Researcher: How does an antibody grip a surface where charged side chains, which are costly to strip of water, sit among tryptophans and prolines? That is the problem on thioredoxin-like protein Clot from Arabidopsis thaliana.

The target is: MTLKKVDANPSTLESSLQELKSDETSRSKINFILFLADNDPTTGQSWCPDCVRAEPVIYKTLEEFPEEVKLIRAYAGDRPTWRTPAHPWRVDSRFKLTGVPTLVRWDGDSVKGRLEDHQAHLPHLILPLLAPST

The starting antibody Fv is: VH: EVQLVQSGAEVKKPGSSVKVSCKASGYTFTHYIMHWVRQAPGQGLEWIGEIDPYDSYTNYNQKFKDRATLTVDKSTSTAYMELSSLRSEDTAVYYCARQLLAMSPLRYLGIWGQGTLVTVSS VL: DIQMTQSPSSVSASVGDRVTITCKASQGIGNKLAWYQQKPGKSPKLLIYAGGSLQSGVPSRFSDSGSGTDFTLTISSLQPEDFATYFCQQALVLPVTFGGGTKVEIK

Modelled complex:
């Protein structure tokens, strides 16, 4: 099955979530949000080594799942932007982010499961998030 | 292997300043916030402040903000803590400690230097 | 500032005993607490963080419990190498604050 990835930032995440909610092909599908640090423009890699460690494991685990998985990669901004306590995703009542990477199972309206930055690289924690929510 | 190696013990007179160094190795220095913590003899731990080596952004414990200065030298992967206007109650072991998780606002202190004893006496 | 109150200040125990150390935060901190071990003449060592995450190399006889304001570190069967002082620390807000410490002495 194909993992479909879409990139977002604080100004575009809401429109991406709305598009996901209204898309008929996304009904009864498995949707995730992966909150990440931005890439360093000089190296092409993330500012966050925890994200670098987690991304390949997350992508492999989601790609190997037999059903279609949709993933929004939500880039939190550069290091100074993420550092602020008023960051939109830290204060957002749905997310209340405390770290990156954060992997969230999304049902169209709310968070149904979550892995924090110290967990998101562990396949045995990612796999249960793919399970049916009932 | 990740290491934090601090400068040697110092004996100082009241009113002087001390500058403790903390050389990091085994990881990318600019990816992790560096903290400074002190421990007076037989006492608990007291947080002095933190510095992000990426851009030298700092936060200080209010108790120390007028006397403590945290800096980094990215070219040598070294963090520095300077404490001015020393008093006898500043006698303590001073530690640098690296934050556990790079992009976390949560301040878990995962790797510690060996400590630097600073003694302030007349 | 969030005050961290730790008790007892010291405990004497025998090898094999169950040892419990408590830590109370003056405000709710969720599970954003760390425990450190410090042996004489050494720097602190992170044991547990984020509500039960064991740091690499920490034996499974160490566990924690609690959330909000009341937290407990448990050593299920005390070993000779566990003689140390233990500190709790809240990780949620600045300034970073520590408990006063608990000295565990082997009888």
């Amino acid at each position: 099955m194909t993992l479909k990835k879409v990139d977002a930032n604080p100004s575009t995440l809401e429109s991406s979530l709305q598009e996901l909610k209204s898309d008929e092909t996304s009904r009864s599908k498995i949707n995730f949000i992966l909150f990440l640090a931005d890439n360093d423009p000089t190296t092409g890699q993330s500012w966050c080594p925890d994200c670098v460690r987690a991304e390949p494991v997350i992508y492999k685990t989601l790609e190997e799942f037999p059903e279609e998985v949709k993933l929004i990669r939500a880039y939190a901004g550069d290091r100074p932007t993420w550092r602020t306590p008023a960051h939109p995703w830290r204060v957002d009542s749905r997310f209340k982010l405390t770290g990156v990477p954060t992997l969230v199972r999304w049902d169209g309206d709310s968070v149904k499961g979550r892995l924090e930055d110290h967990q998101a690289h562990l396949p045995h924690l990612i796999l249960p998030l793919l399970a049916p929510s009932t | 292997e990740v290491q934090l190696v601090q400068s040697g013990a110092e004996v100082k007179k009241p009113g002087s300043s001390v500058k403790v160094s903390c050389k990091a190795s085994g990881y990318t220095f600019t990816h992790y916030i560096m903290h400074w913590v002190r421990q007076a003899p037989g006492q608990g731990l007291e947080w002095i402040g933190e510095i992000d080596p990426y851009d030298s952004y700092t936060n200080y414990n209010q108790k120390f903000k007028d006397r403590a200065t945290l800096t980094v030298d990215k070219s040598t992967s070294t963090a520095y803590m300077e404490l001015s206007s020393l008093r006898s109650e500043d006698t303590a072991v001073y530690y640098c400690a690296r934050q556990l998780l790079a992009m976390s606002p949560l301040r878990y202190l995962g790797i510690w230097g060996q400590g630097t004893l600073v003694t302030v006496s007349s | 500032d969030i005050q961290m109150t730790q008790s007892p200040s010291s405990v004497s125990a025998s090898v094999g005993d169950r040892v419990t150390i408590t830590c109370k935060a003056s405000q709710g901190i969720g599970n954003k607490l760390a425990w450190y071990q410090q042996k004489p003449g050494k720097s602190p060592k992170l044991l547990i963080y984020a509500g039960g995450s064991l740091q690499s190399g920490v034996p499974s006889r160490f566990s924690d419990s609690g959330s909000g304001t009341d937290f407990t570190l448990t050593i299920s069967s005390l070993q000779p190498e566990d003689f140390a002082t233990y500190f709790c620390q809240q990780a949620l807000v600045l300034p970073v604050t520590f408990g006063g410490g608990t000295k565990v002495e082997i009888k």

Modeller: All structures and binding outcomes here are computed, not measured. Numbering runs sequentially along each chain, and binder residues carry the label VH or VL. Each mutant is compared with the baseline, the best design so far.

Researcher: What comes of VH L106I in CDR-H3 together with VL K32R in CDR-L1?

Modeller: The pair is predicted to be strongly beneficial and becomes the baseline. The starting design has no reliable placement on the target. In the mutant, VL R32 forms a salt bridge with target E116 and lies against target T98, hydrogen bonding to it, while VH I106 only grazes that threonine. Neither mutation can be credited alone.

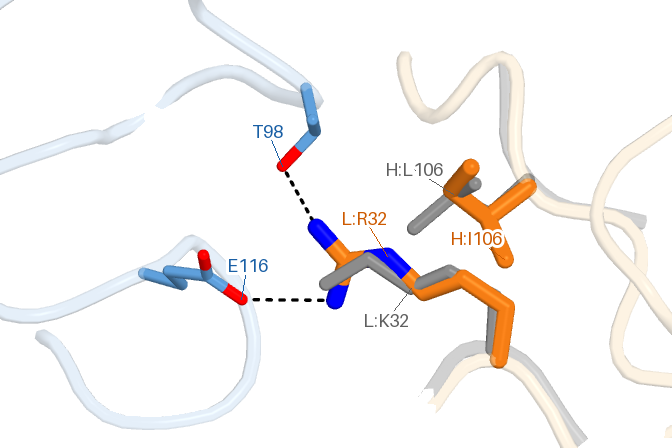
VL K32R and VH L106I near target T98 and E116, with old side chains gray, new ones orange and target residues blue. Only one of the repeated predictions is pictured each time, with dashes for its possible hydrogen bonds; the text follows the consensus of the predictions, so the two can differ.

Researcher: And VH P105Y, in CDR-H3?

Modeller: It is computed to be highly favorable and is kept. Like the proline, the tyrosine rests against target R90 and T98, but it adds a backbone-to-backbone hydrogen bond with the latter. VH M103 gains a similar bond to target V100, though VL R32 loses its hydrogen bond to target T98. Proline lacks an amide hydrogen and restricts the backbone, so replacing it may let the main chains pair.

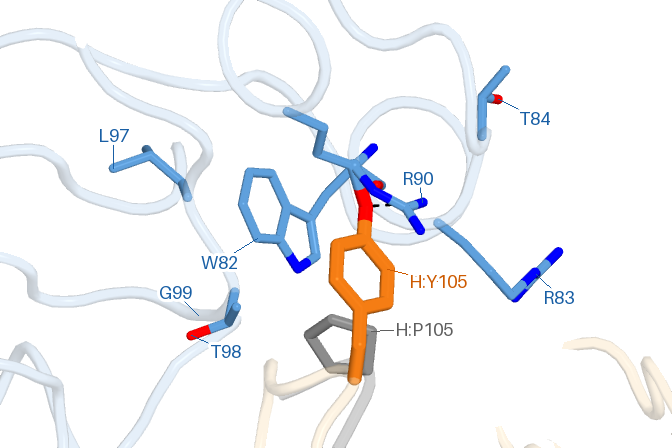
VH P105Y with target W82, R90, T98 and their neighbours.

Researcher: What does VH D52Q do in CDR-H2?

Modeller: It is predicted to be severely deleterious, so the baseline stands. The aspartate forms salt bridges with target R79 and R83, whereas the mutant cannot be placed with confidence. Glutamine is longer and uncharged, which suggests that a compact acid between these arginines helps anchor the complex.

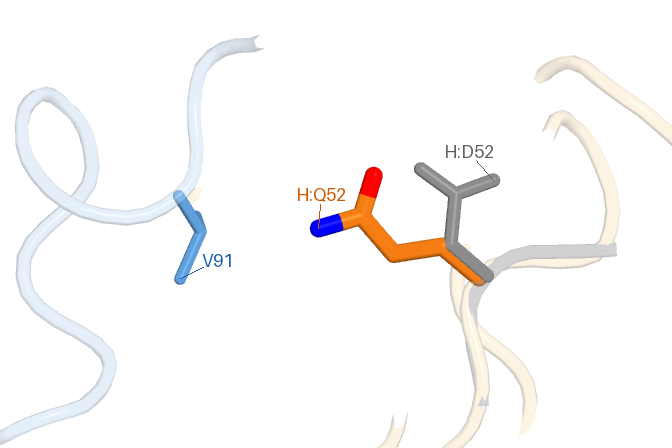
VH D52Q near target V91, with the old binder laid onto the new pose.

Researcher: How about VH D55I, in the same loop?

Modeller: That is predicted to be neutral and is not kept. A salt bridge with target R83 gives way to packing against target P80 and R83. Among other shifts, that arginine gains contacts with VH I33 and the VH A102 backbone but loses VH Y57. The new contacts may offset the missing charge.

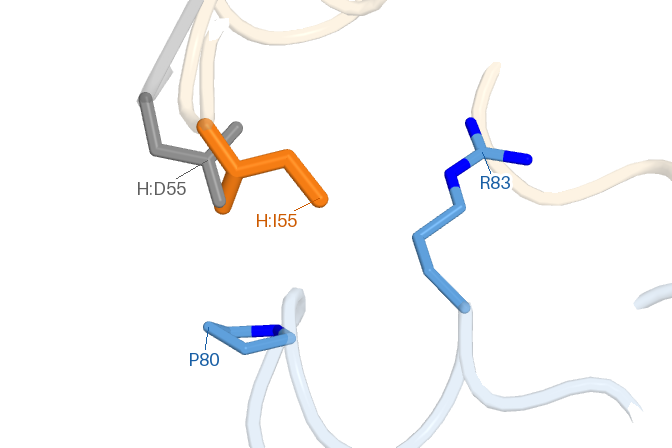
VH D55I beside target P80 and R83.

Researcher: And VH D55Q?

Modeller: This mutant is computed to be unfavorable, and the aspartate stays. Glutamine also gives up the salt bridge, but lies only against target P80, and VL S53 loses a hydrogen bond to target H118. The position seems to benefit from engaging target R83 directly, by either charge or packing.

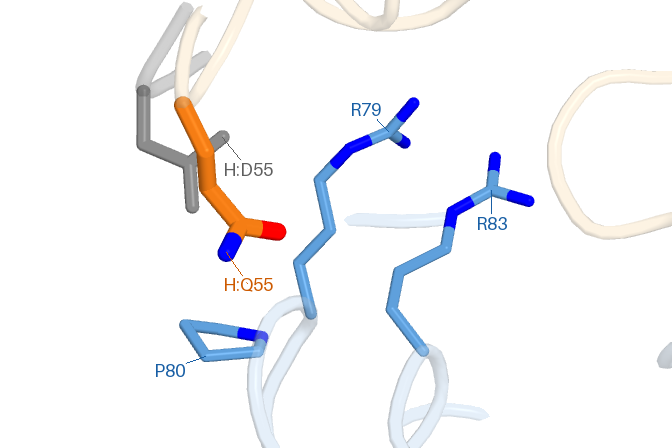
VH D55Q with target R79, P80 and R83.

Researcher: What happens with VH Y32E, in CDR-H1?

Modeller: It is predicted to be slightly beneficial and is carried forward. The tyrosine leans on target P49, while the glutamate just brushes target P49 and R79. VH H31 gains a hydrogen bond to the backbone of target S46, and VH D52 loses its packing against target R79. An acid may suit the nearby arginine, but it forms no salt bridge, so the explanation is tentative.

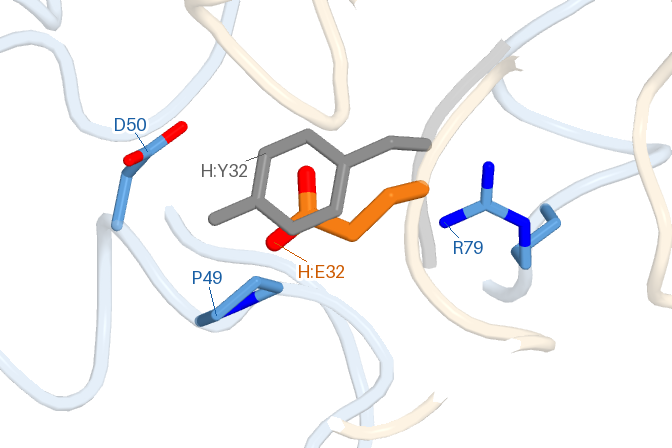
VH Y32E near target P49, D50 and R79.

Researcher: Back in CDR-H3, how does VH Y105L fare?

Modeller: Leucine is computed to be favorable and joins the baseline. It retains the contacts with target R90 and T98, including the backbone bond, and also reaches target W82. Its branched, nonpolar side chain may fit beside the tryptophan well enough to outweigh the hydrogen bonds lost from VH M103 to target V100 and from VH S104 to target T98.

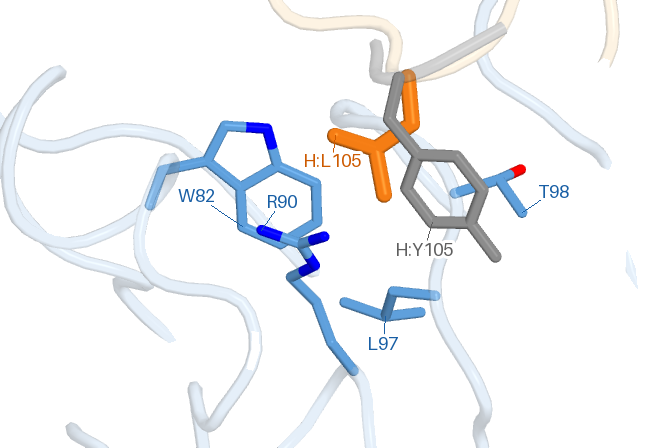
VH Y105L among target W82, R90, L97 and T98.

Researcher: And VH L105Q at that position?

Modeller: It is predicted to be deleterious, so leucine remains. Glutamine preserves the contacts with target R90 and T98 but loses target W82. VH M103 recovers its backbone bond to target V100 without rescuing the mutant, which hints that the nonpolar contact is worth more.

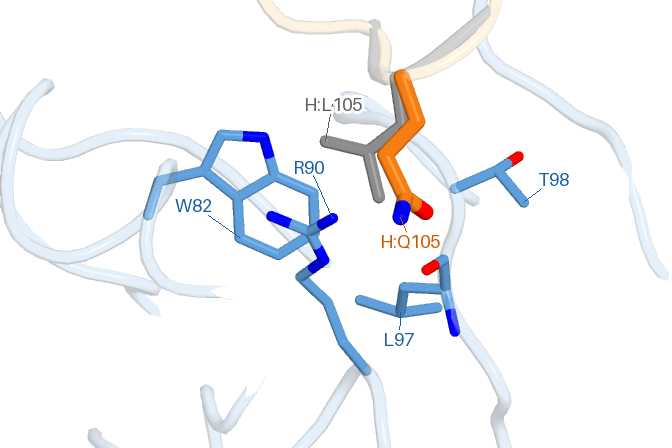
VH L105Q among target W82, R90, L97 and T98.

Researcher: What if VH Y54V in CDR-H2 accompanies VH L105S?

Modeller: Together they are predicted to be neutral, and neither is adopted. Where the tyrosine touches target W47, R79 and P80, valine keeps only the arginine. Serine loses target W82 but holds on to target T98 and hydrogen bonds to target R90. VH M103 sheds several contacts, while VH S104 regains its bond to the target T98 backbone. New polar contacts may compensate for lost packing, though the two mutations' effects cannot be separated.

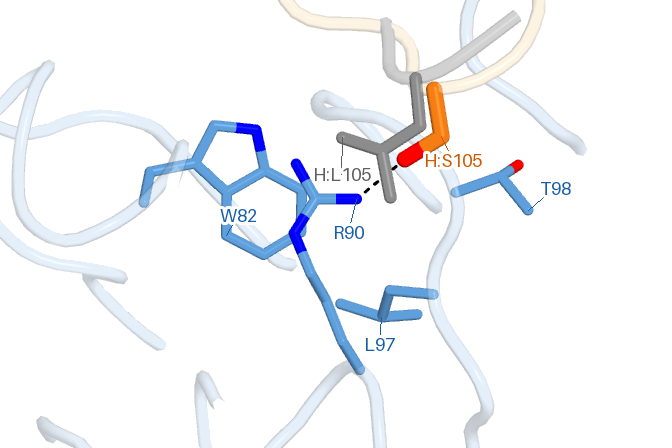
VH L105S with target W82, R90, L97 and T98.

Researcher: What about VH Y54M alone?

Modeller: The computed effect is negligible, and the baseline is unchanged. Methionine covers target W47, R79 and P80 just as tyrosine does, although VH H31 loses contacts with the first two. An aromatic ring appears dispensable if another large side chain spans this patch.

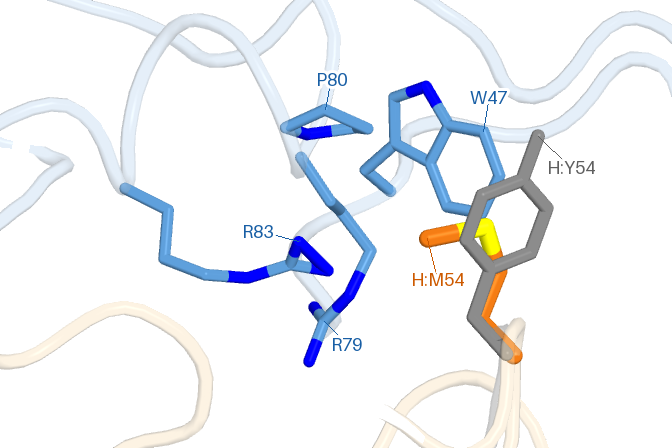
VH Y54M near target W47, R79, P80 and R83.

Researcher: And VH Y57D, also in CDR-H2?

Modeller: It is predicted to be neutral, so tyrosine is retained. Both side chains lie against target R83, and aspartate adds a salt bridge. That arginine already pairs with VH D52 and VH D55, so another acid may offer little.

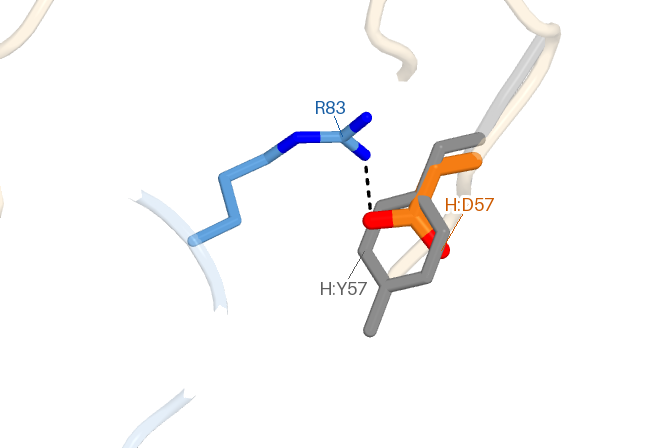
VH Y57D beside target R83.

Researcher: How do VH M103W and VH S104Q behave together in CDR-H3?

Modeller: They are computed to be highly unfavorable and are dropped. In the baseline, methionine nestles among target A37, W47, C48, W82 and V100, and serine skims target T98, G99 and D117. The mutant has no trustworthy pose. Both replacements are larger, so crowding is plausible, but either could be responsible.

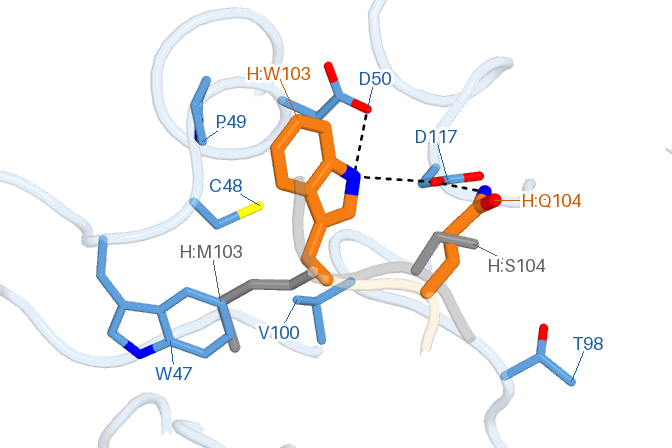
VH M103W and VH S104Q with target residues including W47, C48, T98, V100 and D117.

Researcher: What of the adjacent mutation VH A102N?

Modeller: Asparagine is predicted to be deleterious, and alanine stays. It keeps alanine's contact with target P49 and backbone bond to target D50, and adds packing against target C48 and D50. However, VH D52 loses its salt bridge to target R83, and VH H31 loses target D40 and W47. The extra bulk may unsettle the neighbouring loops.

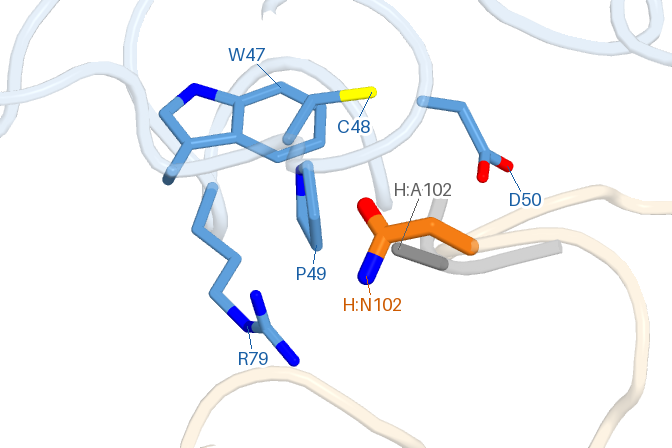
VH A102N near target W47, C48, P49, D50 and R79.

Researcher: In CDR-L1, what does VL R32Y do?

Modeller: It is computed to make little difference and is not taken up. The salt bridge with target E116 disappears, and tyrosine makes only glancing contact with target T98 and E116. That charge pair therefore seems inessential in this baseline.

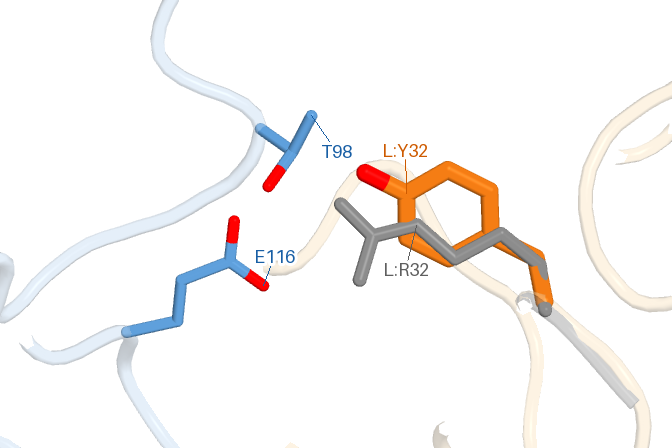
VL R32Y beside target T98 and E116.

Researcher: And VL S53K, in CDR-L2?

Modeller: This one is computed to be unfavorable, leaving the baseline as it is. Serine scarcely reaches target H118, whereas lysine lies against it, and VH Y54 loses target P80. These contacts do not clearly explain the decline.

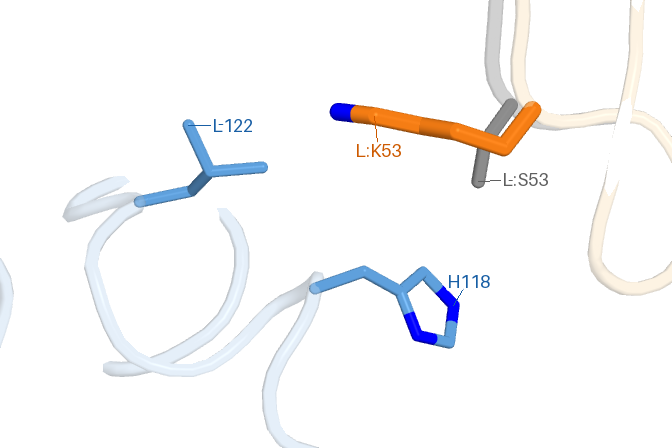
VL S53K with target H118 and L122.

Researcher: What is the result of VH S104N, in CDR-H3?

Modeller: It is predicted to be strongly deleterious and is discarded. In place of serine's light touch, asparagine presses against target T98 and hydrogen bonds to target D117. VH M103 picks up contacts with target arginines, but VH H31 loses its bond to target D40, and both it and VH Y54 lose target W47. A larger residue here may shift the binder at the expense of contacts elsewhere.

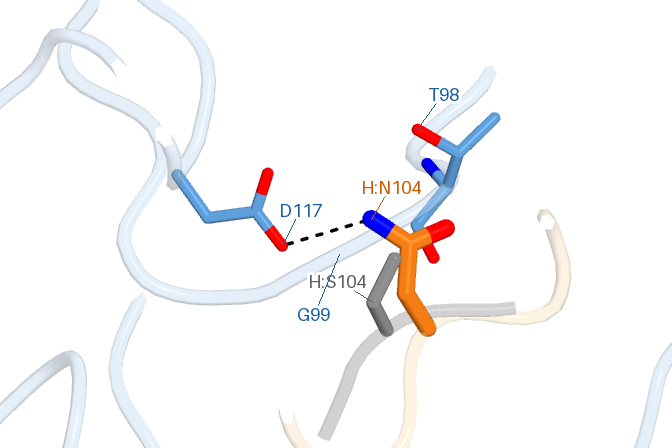
VH S104N near target T98, G99 and D117.

Researcher: Which design comes out best overall?

Modeller: The one carrying VH Y32E, VH P105L, VH L106I and VL K32R. It is predicted to be far more favorable than the start, with a confidently modelled interface.

Its sequence is: VH: EVQLVQSGAEVKKPGSSVKVSCKASGYTFTHEIMHWVRQAPGQGLEWIGEIDPYDSYTNYNQKFKDRATLTVDKSTSTAYMELSSLRSEDTAVYYCARQLLAMSLIRYLGIWGQGTLVTVSS VL: DIQMTQSPSSVSASVGDRVTITCKASQGIGNRLAWYQQKPGKSPKLLIYAGGSLQSGVPSRFSDSGSGTDFTLTISSLQPEDFATYFCQQALVLPVTFGGGTKVEIK

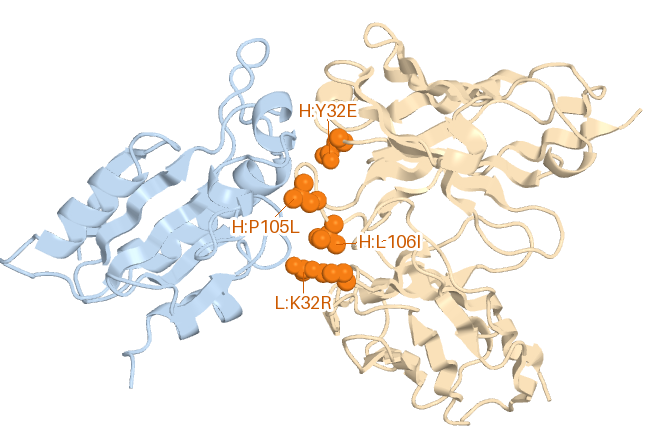
The whole final complex, with the target pale blue, the binder pale orange and side chains that differ from the start as orange spheres.

Researcher: So what does this target want from a binder?

Modeller: The predictions favor a CDR-H3 that combines nonpolar packing with backbone hydrogen bonds. That means a small VH A102 by target P49 and D50, VH M103 among target W47, W82 and V100, and a small VH S104. At VH 105, leucine is the best single replacement tried, reaching target W82 while its backbone pairs with target T98.

In CDR-H2, they favor VH D52 bridging target R79 and R83, supported by an acid or a well-packed nonpolar residue at VH 55. VH H31 holds target D40 and W47, while VH L101, VL Y49 and VL A50 meet target H118, though none of these four is varied. VH 54, VH 57 and VL 32 tolerate the replacements tried.

The predictions argue against proline at VH 105, glutamine at VH 52, 55 or 105, lysine at VL 53, and added bulk across VH 102 to 104, even where it brings new local contacts.